Designing a minibinder for a Sulfurimonas Rrf2 regulator

A helical phenylalanine, with a leucine beside it, is the landmark of this site on an Rrf2 family transcriptional regulator from Sulfurimonas. The site mixes hydrophobic side chains with lysines and aspartates, and the binder is a helical protein of 75 residues.

Target sequence: MAIISTKGAYGLTAIIILAKEDNAKLLQIKDIAAKGDIPQNYLEQILVLLKKSGLVESVRGANGGYKLSRDKNNISVYEVLNSLECCMAQTDNKSNDNMLQAFWEDTQEKVKEIFQLSIKELEEFLEKDSKNITYHI

Starting binder: HNNEDAGLAILIQFKLEIAIVRKLVPDKKLREKIAEFLFKERKKMLEEKPNLSPEIKERIEKRMQKELEEVKNEN

Backbone model:
């Protein structure tokens, strides 16, 4: 079951990296790619879609780069994944089983509800403190 | 360590998938089976990443193990 695609995960990663920069400073694509370990050519495609959807801005020139278009409290996980046109639970199963079809449709609606959290909330959910597990390792 | 965002994509994917499973799958045994399957799949993806150091891979795996343990400890 593929609930979140690699493309979706990369998109959310790029958004989190931009959200973590001091006061929405501009980051060049090479820096975003290096920080998130994202293939740069793939990140280029992702950033085009995020820009088209109004989630990121780009600035040209030697001191240019990318930043979020809106405050991270005002961007939802759902918006990011929806802008990438693919990346929530695949329903490519053209099943002849009506109960399986109904399960997937119900699951998609519930997943959409879960994804209403903001990017700020996602940062918090990603847990600032995995140190408690690795404290003495 | 040096780059706290390295491996973040796999960690995001796993943590969100586990959150979904915890909310949407009420049966404890099924929830644990799905979580274990997802852990194995994401661990395989992590092991196949060519640009992550062994130290980063180990750190991400431990964070994923924590998420799996939380599913197993849930009633």
């Amino acid at each position: 079951m593929a609930i979140i695609s690699t493309k979706g995960a990369y998109g959310l990663t790029a958004i989190i990296i931009l959200a973590k920069e001091d006061n929405a400073k501009l980051l060049q694509i090479k820096d975003i790619a290096a920080k998130g370990d994202i293939p740069q050519n793939y990140l280029e495609q992702i950033l085009v879609l995020l820009k088209k959807s109004g989630l990121v801005e780009s600035v040209r020139g030697a001191n240019g780069g990318y930043k979020l278009s809106r405050d991270k409290n005002n961007i939802s996980v759902y918006e990011v994944l929806n802008s990438l046109e693919c990346c929530m639970a695949q329903t490519d199963n053209k099943s002849n089983d009506n109960m399986l079809q109904a399960f997937w449709e119900d699951t998609q609606e519930k997943v959409k509800e879960i994804f209403q959290l903001s990017i700020k909330e996602l940062e918090e959910f990603l847990e600032k403190d995995s140190k408690n597990i690795t404290y003495h390792i | 360590h040096n780059n706290e965002d390295a491996g973040l994509a796999i960690l995001i994917q796993f943590k969100l998938e586990i959150a979904i499973v915890r909310k949407l799958v009420p049966d404890k045994k099924l929830r644990e089976k799905i979580a274990e399957f997802l852990f194995k799949e994401r661990k395989k993806m992590l092991e196949e990443k060519p640009n992550l150091s062994p130290e980063i891979k180990e750190r991400i795996e431990k964070r994923m193990q924590k998420e799996l343990e939380e599913v197993k400890n849930e009633n």

Every structure and outcome here comes from computer prediction, not measurement. Each step alters the current lead, the best binder so far. Residues belong to the binder unless identified as the target's.

Is the variant with Lys15 to Arg, Leu52 to Phe and Arg63 to Val a stronger binder than the start, or a weaker one? Lys15 rests on target Phe125 and Leu126, Leu52 grazes target Asp37, and Arg63 hydrogen-bonds to target Leu126's backbone.

A weaker one, by prediction. Arg15 gains a salt bridge to target Asp129, but position 63 loses its hydrogen bond, as does Ala6 with target Lys35. Those losses may outweigh the gain.

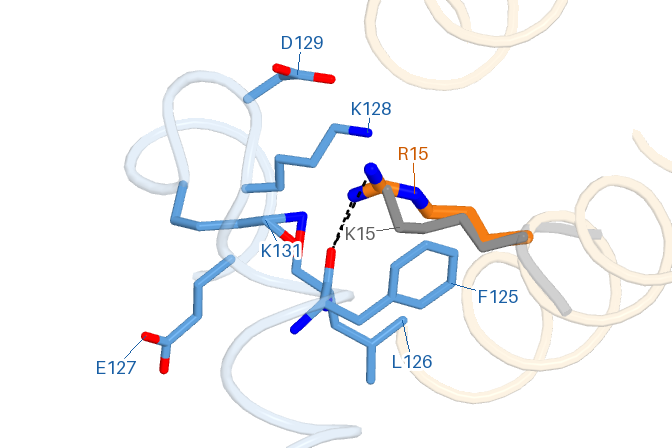
Lys15 (gray) to Arg (orange), with target residues including Phe125, Leu126 and Asp129 in blue. The close-ups each come from a single predicted structure, whose polar contacts are dashed; the description keeps to bonds found in a majority of the models.

Do Asn3 to Gln, Asp5 to Ala and Ile12 to Phe damage binding? Asn3 touches target Lys35, Asp5 pairs with target Lys20, and Ile12 nestles against target Leu12, Thr13 and Leu126.

They do; predicted binding suffers greatly, and the binder cannot be placed reliably. Crowding by Phe12 is one possible cause.

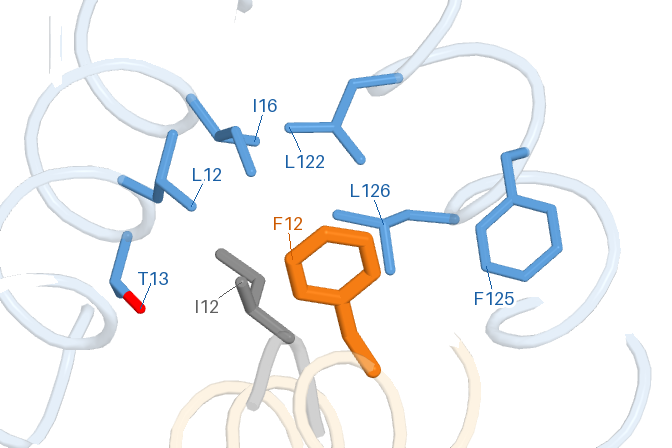
Ile12 to Phe, near target Leu12, Thr13 and Leu126.

Are Ala9 to Leu, Glu17 to Lys and Lys62 to Arg a help, a hindrance, or neither? Ala9 sits against target Ala9 and Tyr10, Glu17 touches target Ile3, and Lys62 has no regular partner.

A large predicted hindrance. No dependable complex emerges, and this step cannot apportion the blame.

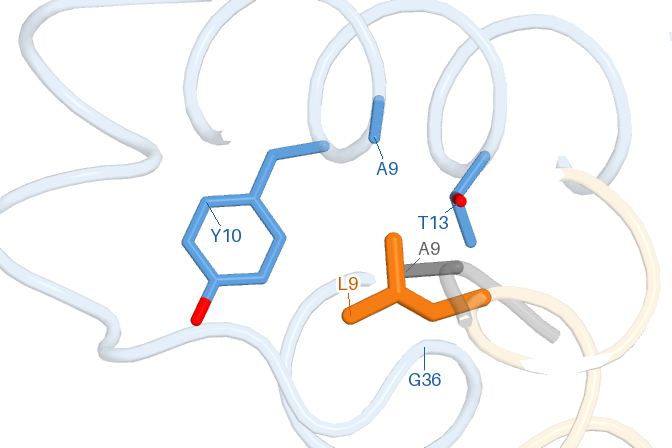
Binder Ala9 to Leu, near target Ala9, Tyr10 and Thr13.

Are Leu16 to Lys, Leu24 to Val and Lys62 to Phe expected to increase affinity? Leu16 meets target Ile4, Leu24 meets target Lys110 and Ile114, and Lys62 makes no lasting contact.

No; a large decrease is expected, with the binder's placement uncertain. A charge in the hydrophobic surroundings of position 16 is a plausible culprit.

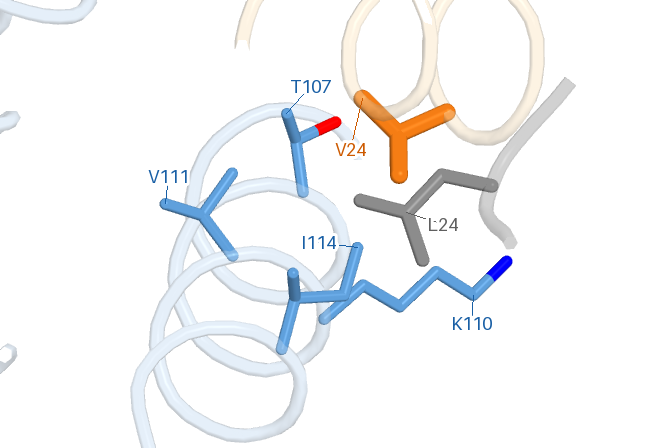
Leu24 to Val, near target Lys110 and Ile114.

Do Ala9 to Thr and Lys49 to His sacrifice binding strength? Ala9 lies by target Ala9, Tyr10 and Thr13, while Lys49 hydrogen-bonds to target Tyr10 and forms a salt bridge with target Asp37.

Yes, predicted strength is sacrificed. Thr9 adds a hydrogen bond to target Thr13, and His49 bonds to target Asp37 without the salt bridge. Either added bulk or lost charge could be responsible.

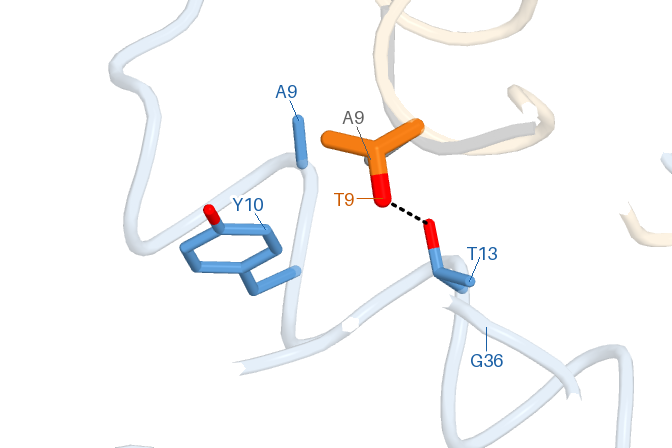
Binder Ala9 to Thr, near target Tyr10 and Thr13.

Do Asp5 to Ile, Leu16 to Ile and Lys62 to Trp make a stronger binder or a weaker one? Asp5 contacts target Ile17 and Lys20, Leu16 touches target Ile4, and Lys62 lacks a steady partner.

A weaker one is predicted. Ile5 reaches target Lys35 and Ile16 reaches target Phe115, but the salt bridge to target Lys20 and Ala6's backbone bond disappear. No single cause stands out.

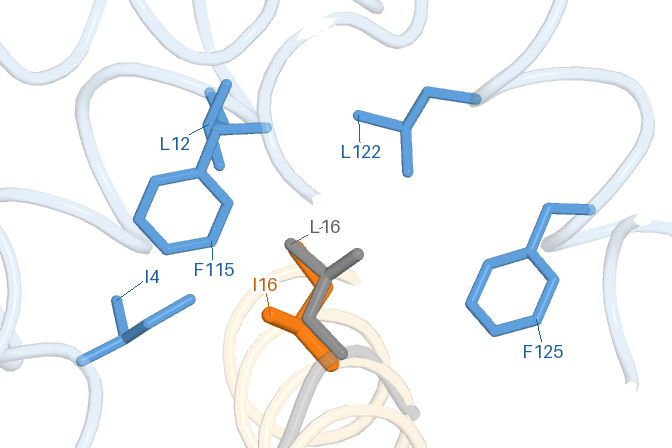
Leu16 to Ile, near target Ile4 and Phe115.

Is binding damaged by Asn3 to His, Gln13 to Lys and Val21 to Ile? Asn3 leans on target Lys35, Gln13 hydrogen-bonds to target Ile4's backbone, and Val21 has no consistent contact.

It isn't; predicted binding is stable, and the current lead stays. His3 loses its contact, while Lys13 keeps the backbone bond, probably because lysine can donate a hydrogen bond as glutamine does.

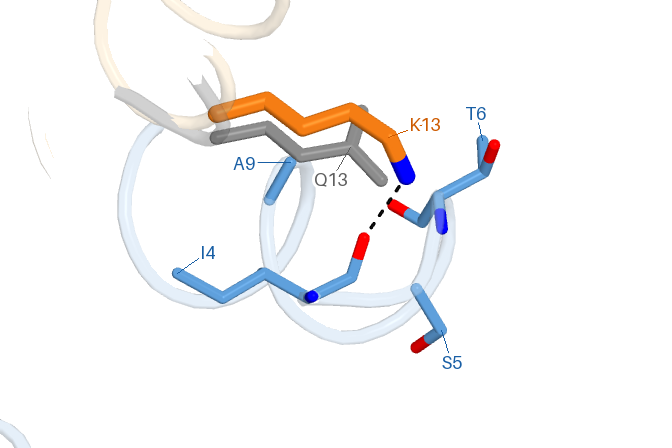
Gln13 to Lys, near target Ile4 and Ser5.

What is the verdict on Gln13 to Phe with Arg63 to Tyr: help, hindrance, or neither? The old side chains bond to the target's backbone at Ile4 and Leu126, respectively.

A severe hindrance in the prediction, leaving no trustworthy bound arrangement. Phenylalanine's ring cannot supply glutamine's hydrogen bond, though either change may contribute.

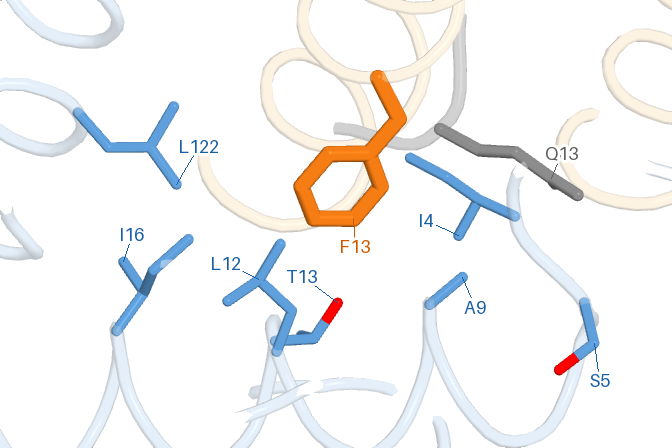
Gln13 to Phe, near target Ile4, Ala9 and Leu12.

Is Leu52 to His expected to increase affinity? This loop leucine only brushes target Asp37.

No; a decrease is expected. His52 hydrogen-bonds to target Asp37, but Asp5 leaves target Ile17 and Ala6 loses its bond to target Lys35. The new bond may come at the cost of displacing the binder's opening loop.

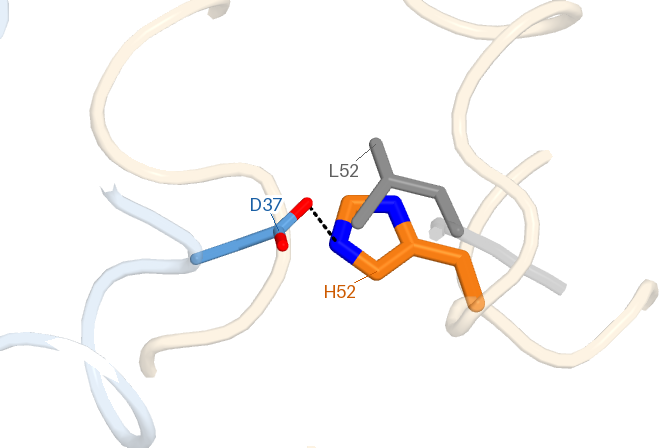
Leu52 to His, near target Asp37.

Does Ala9 to Leu alone sacrifice binding strength? This first-helix alanine faces target Ala9 and Tyr10, with its backbone bonded to target Thr13.

Yes, much of the predicted strength goes, and no reliable docking remains. The helices probably approach too closely here for a larger side chain, which also fits the threonine result.

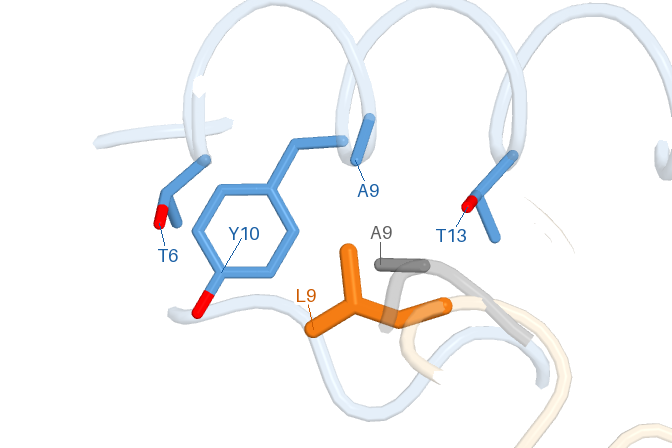
Binder Ala9 to Leu, near target Thr6, Ala9 and Tyr10.

Which describes the variant with Lys15 to Leu and Lys49 to Arg: stronger or weaker? Lys15 lies across target Phe125 and Leu126, and Lys49 engages target Tyr10 and Asp37.

Much stronger, by prediction, and it becomes the current lead. Leu15 keeps the same neighbors, Arg49 holds target Asp37 but loses the bond to target Tyr10, and Arg63 now bonds to target Phe125's backbone. Leucine likely suits that oily patch better than lysine, although the changes are not tested separately.

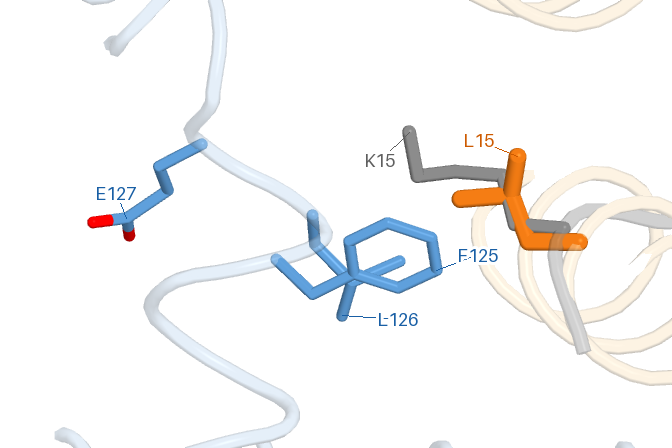
Lys15 to Leu, near target Phe125 and Leu126.

Does Asp5 to Gln damage binding? The loop aspartate touches target Ile17 and forms a salt bridge with target Lys20.

It doesn't; computed binding holds steady, and the change is not kept. Gln5 touches both residues without the charge, suggesting that the salt bridge is dispensable.

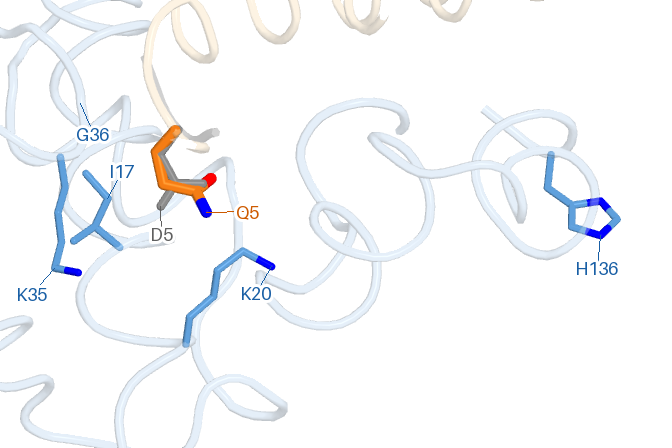
Asp5 to Gln, near target Ile17 and Lys20.

Is Arg63 to Tyr a help, a hindrance, or neither? From the third helix, Arg63 bonds to target Phe125's backbone and lies against the similarly charged target Lys128.

A predicted hindrance. Tyr63 keeps that bond, touches target Lys128 and Asp129, and removes the like-charge pairing, so the contacts do not explain the loss.

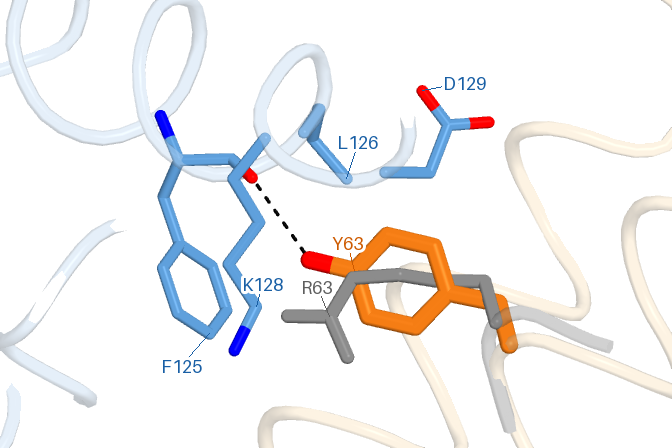
Arg63 to Tyr, near target Phe125, Lys128 and Asp129.

Should Arg59 to Lys be expected to raise affinity? Arg59, also in the third helix, has no persistent contact with the target.

No; essentially no change is expected, and Arg59 stays. Lysine makes no steady contact either, so the swap probably leaves the interface alone.

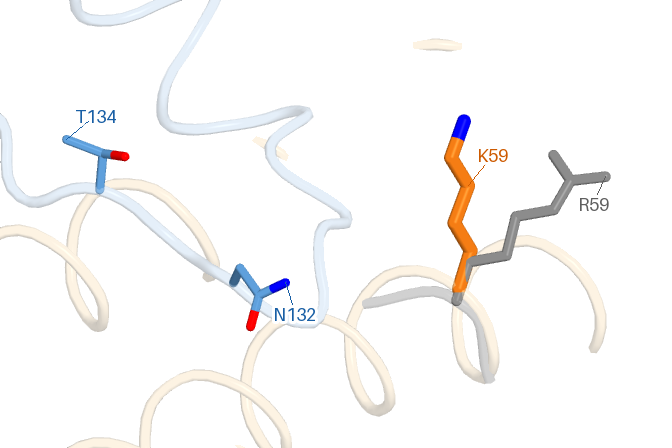
Arg59 to Lys, with target Asn132 and Thr134.

Does Leu15 to Pro sacrifice binding strength? Leu15 covers target Phe125 and Leu126 from within the first helix.

Yes, modelled strength falls sharply. Pro15 retains only target Phe125, and Leu8 and Leu11 also lose target Leu126, though contacts appear elsewhere. Proline lacks a backbone amide hydrogen and likely distorts the helix.

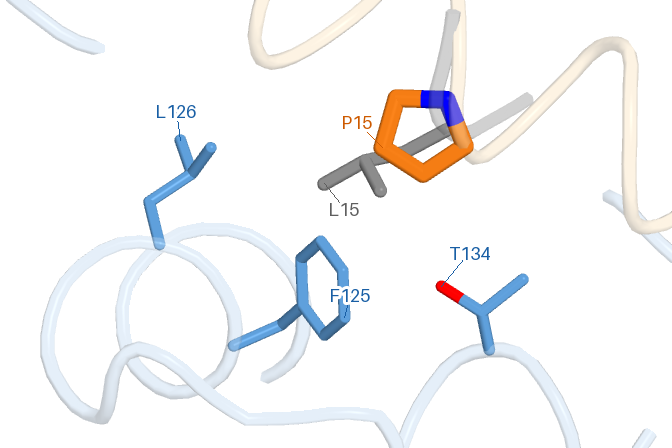
Leu15 to Pro, near target Phe125 and Leu126.

Is the binder stronger or weaker with Glu4 to Asp, Arg49 to Leu and Arg63 to His? Glu4 has no settled partner, Arg49 pairs with target Asp37, and Arg63 contacts target Phe125 and Lys128.

Far weaker, as computed, with no well-defined complex. Leucine cannot form the salt bridge, which may be part of the cause.

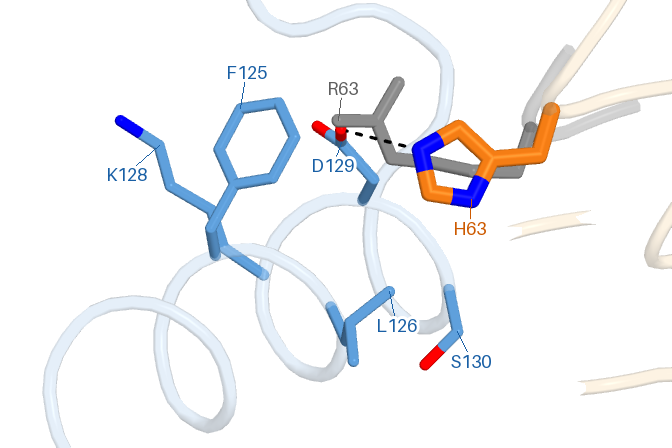
Arg63 to His, near target Phe125 and Lys128.

Do Phe37 to Arg and Arg59 to Ala harm binding? Phe37, in the second helix, skims target Met1, while Arg59 makes no regular contact.

They do; predicted binding suffers. Arg37 settles on target Met1 and Ala59 on target Ile133, while Arg63 leaves target Lys128. These shifts offer no clear explanation.

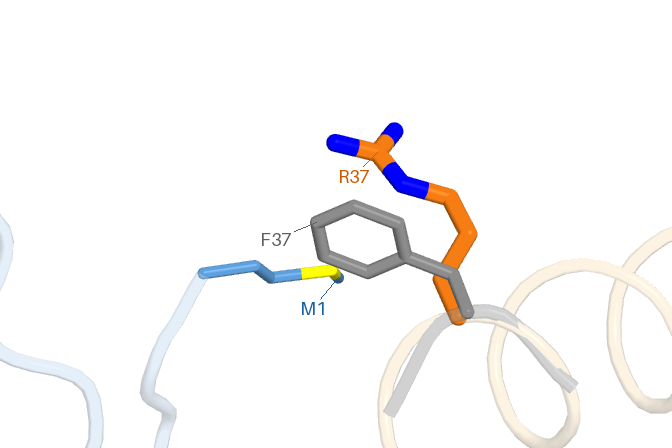
Phe37 to Arg, near target Met1.

What is the verdict on Asp5 to Tyr: help, hindrance, or neither? Asp5 sits by target Ile17 and pairs with target Lys20.

A predicted help, and it joins the current lead. Tyr5 spans target Ile17, Lys20 and Lys35. Its backbone and Asn2's bond to target Lys35's backbone, and Glu4 gains a salt bridge to that lysine. The broad ring plausibly seats the whole loop against the target.

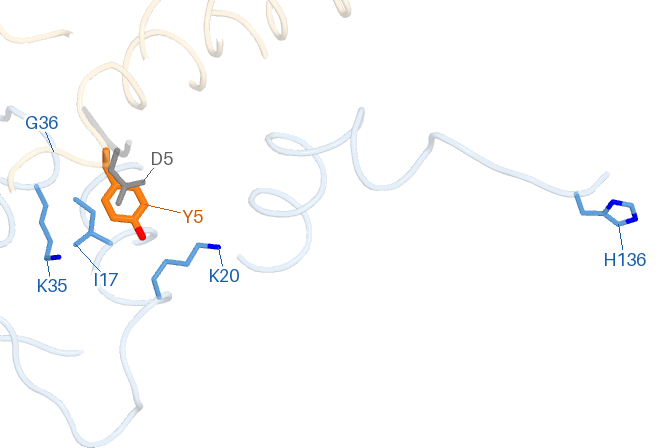
Asp5 to Tyr, near target Ile17, Lys20 and Lys35.

Are Tyr5 to Phe, Ala19 to Met and Leu52 to Ile expected to increase affinity? Tyr5 covers target Ile17, Lys20 and Lys35, Ala19 scarcely reaches target Ile114, and Leu52 now has no steady partner.

Yes, an increase is expected, and all are kept. Phe5 preserves tyrosine's contacts, Ile52 grazes target Asp37, and Met19 reaches target Ile114, Phe115, Leu117 and Phe125. Lys66 also pairs with target Asp129. Methionine filling a hydrophobic hollow is a plausible reason, but its effect is not isolated.

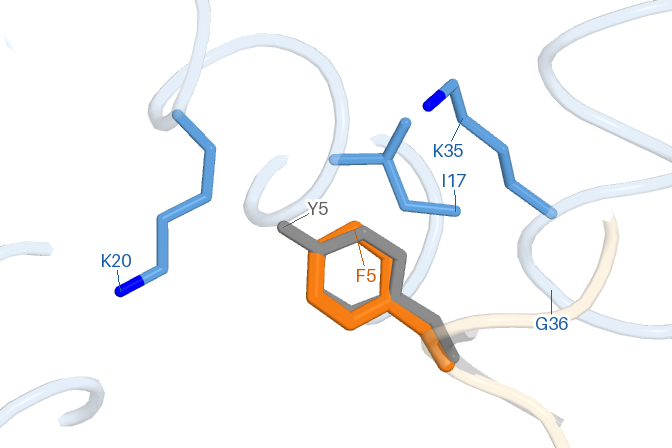
Tyr5 to Phe, near target Ile17, Lys20 and Lys35.

That variant is the best design overall, with a confidently modelled interface and far stronger predicted binding than the start. It carries Asp5 to Phe, Lys15 to Leu, Ala19 to Met, Lys49 to Arg and Leu52 to Ile.

Final binder: HNNEFAGLAILIQFLLEIMIVRKLVPDKKLREKIAEFLFKERKKMLEERPNISPEIKERIEKRMQKELEEVKNEN

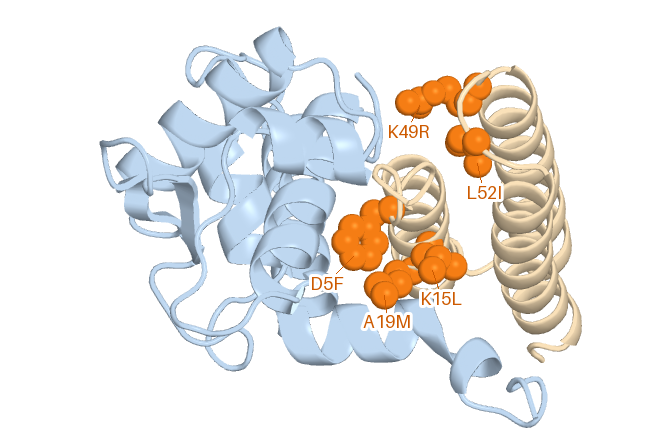
The final complex, with the target pale blue, the binder pale orange and side chains that differ from the start as orange spheres.

What does this target want from a binder? The predictions favor an unbroken, largely hydrophobic first helix: Ile12 and Leu15 against target Leu126, Leu15 and Met19 against target Phe125, and Leu16 and Ile20 against target Ile4 and Phe115. They favor a small alanine at position 9 and a hydrogen-bond donor at 13. Around that helix, they prefer an aromatic ring at 5, a positive side chain at 49 facing target Asp37, and arginine at 63.

Single changes argue against leucine at 9, proline at 15, histidine at 52 and tyrosine at 63. Combined changes suggest, less firmly, avoiding rings at 12 and 13, a charge at 16 and loss of the charge at 49. In these predictions, a new hydrogen bond does not pay off when existing contacts are lost along with it.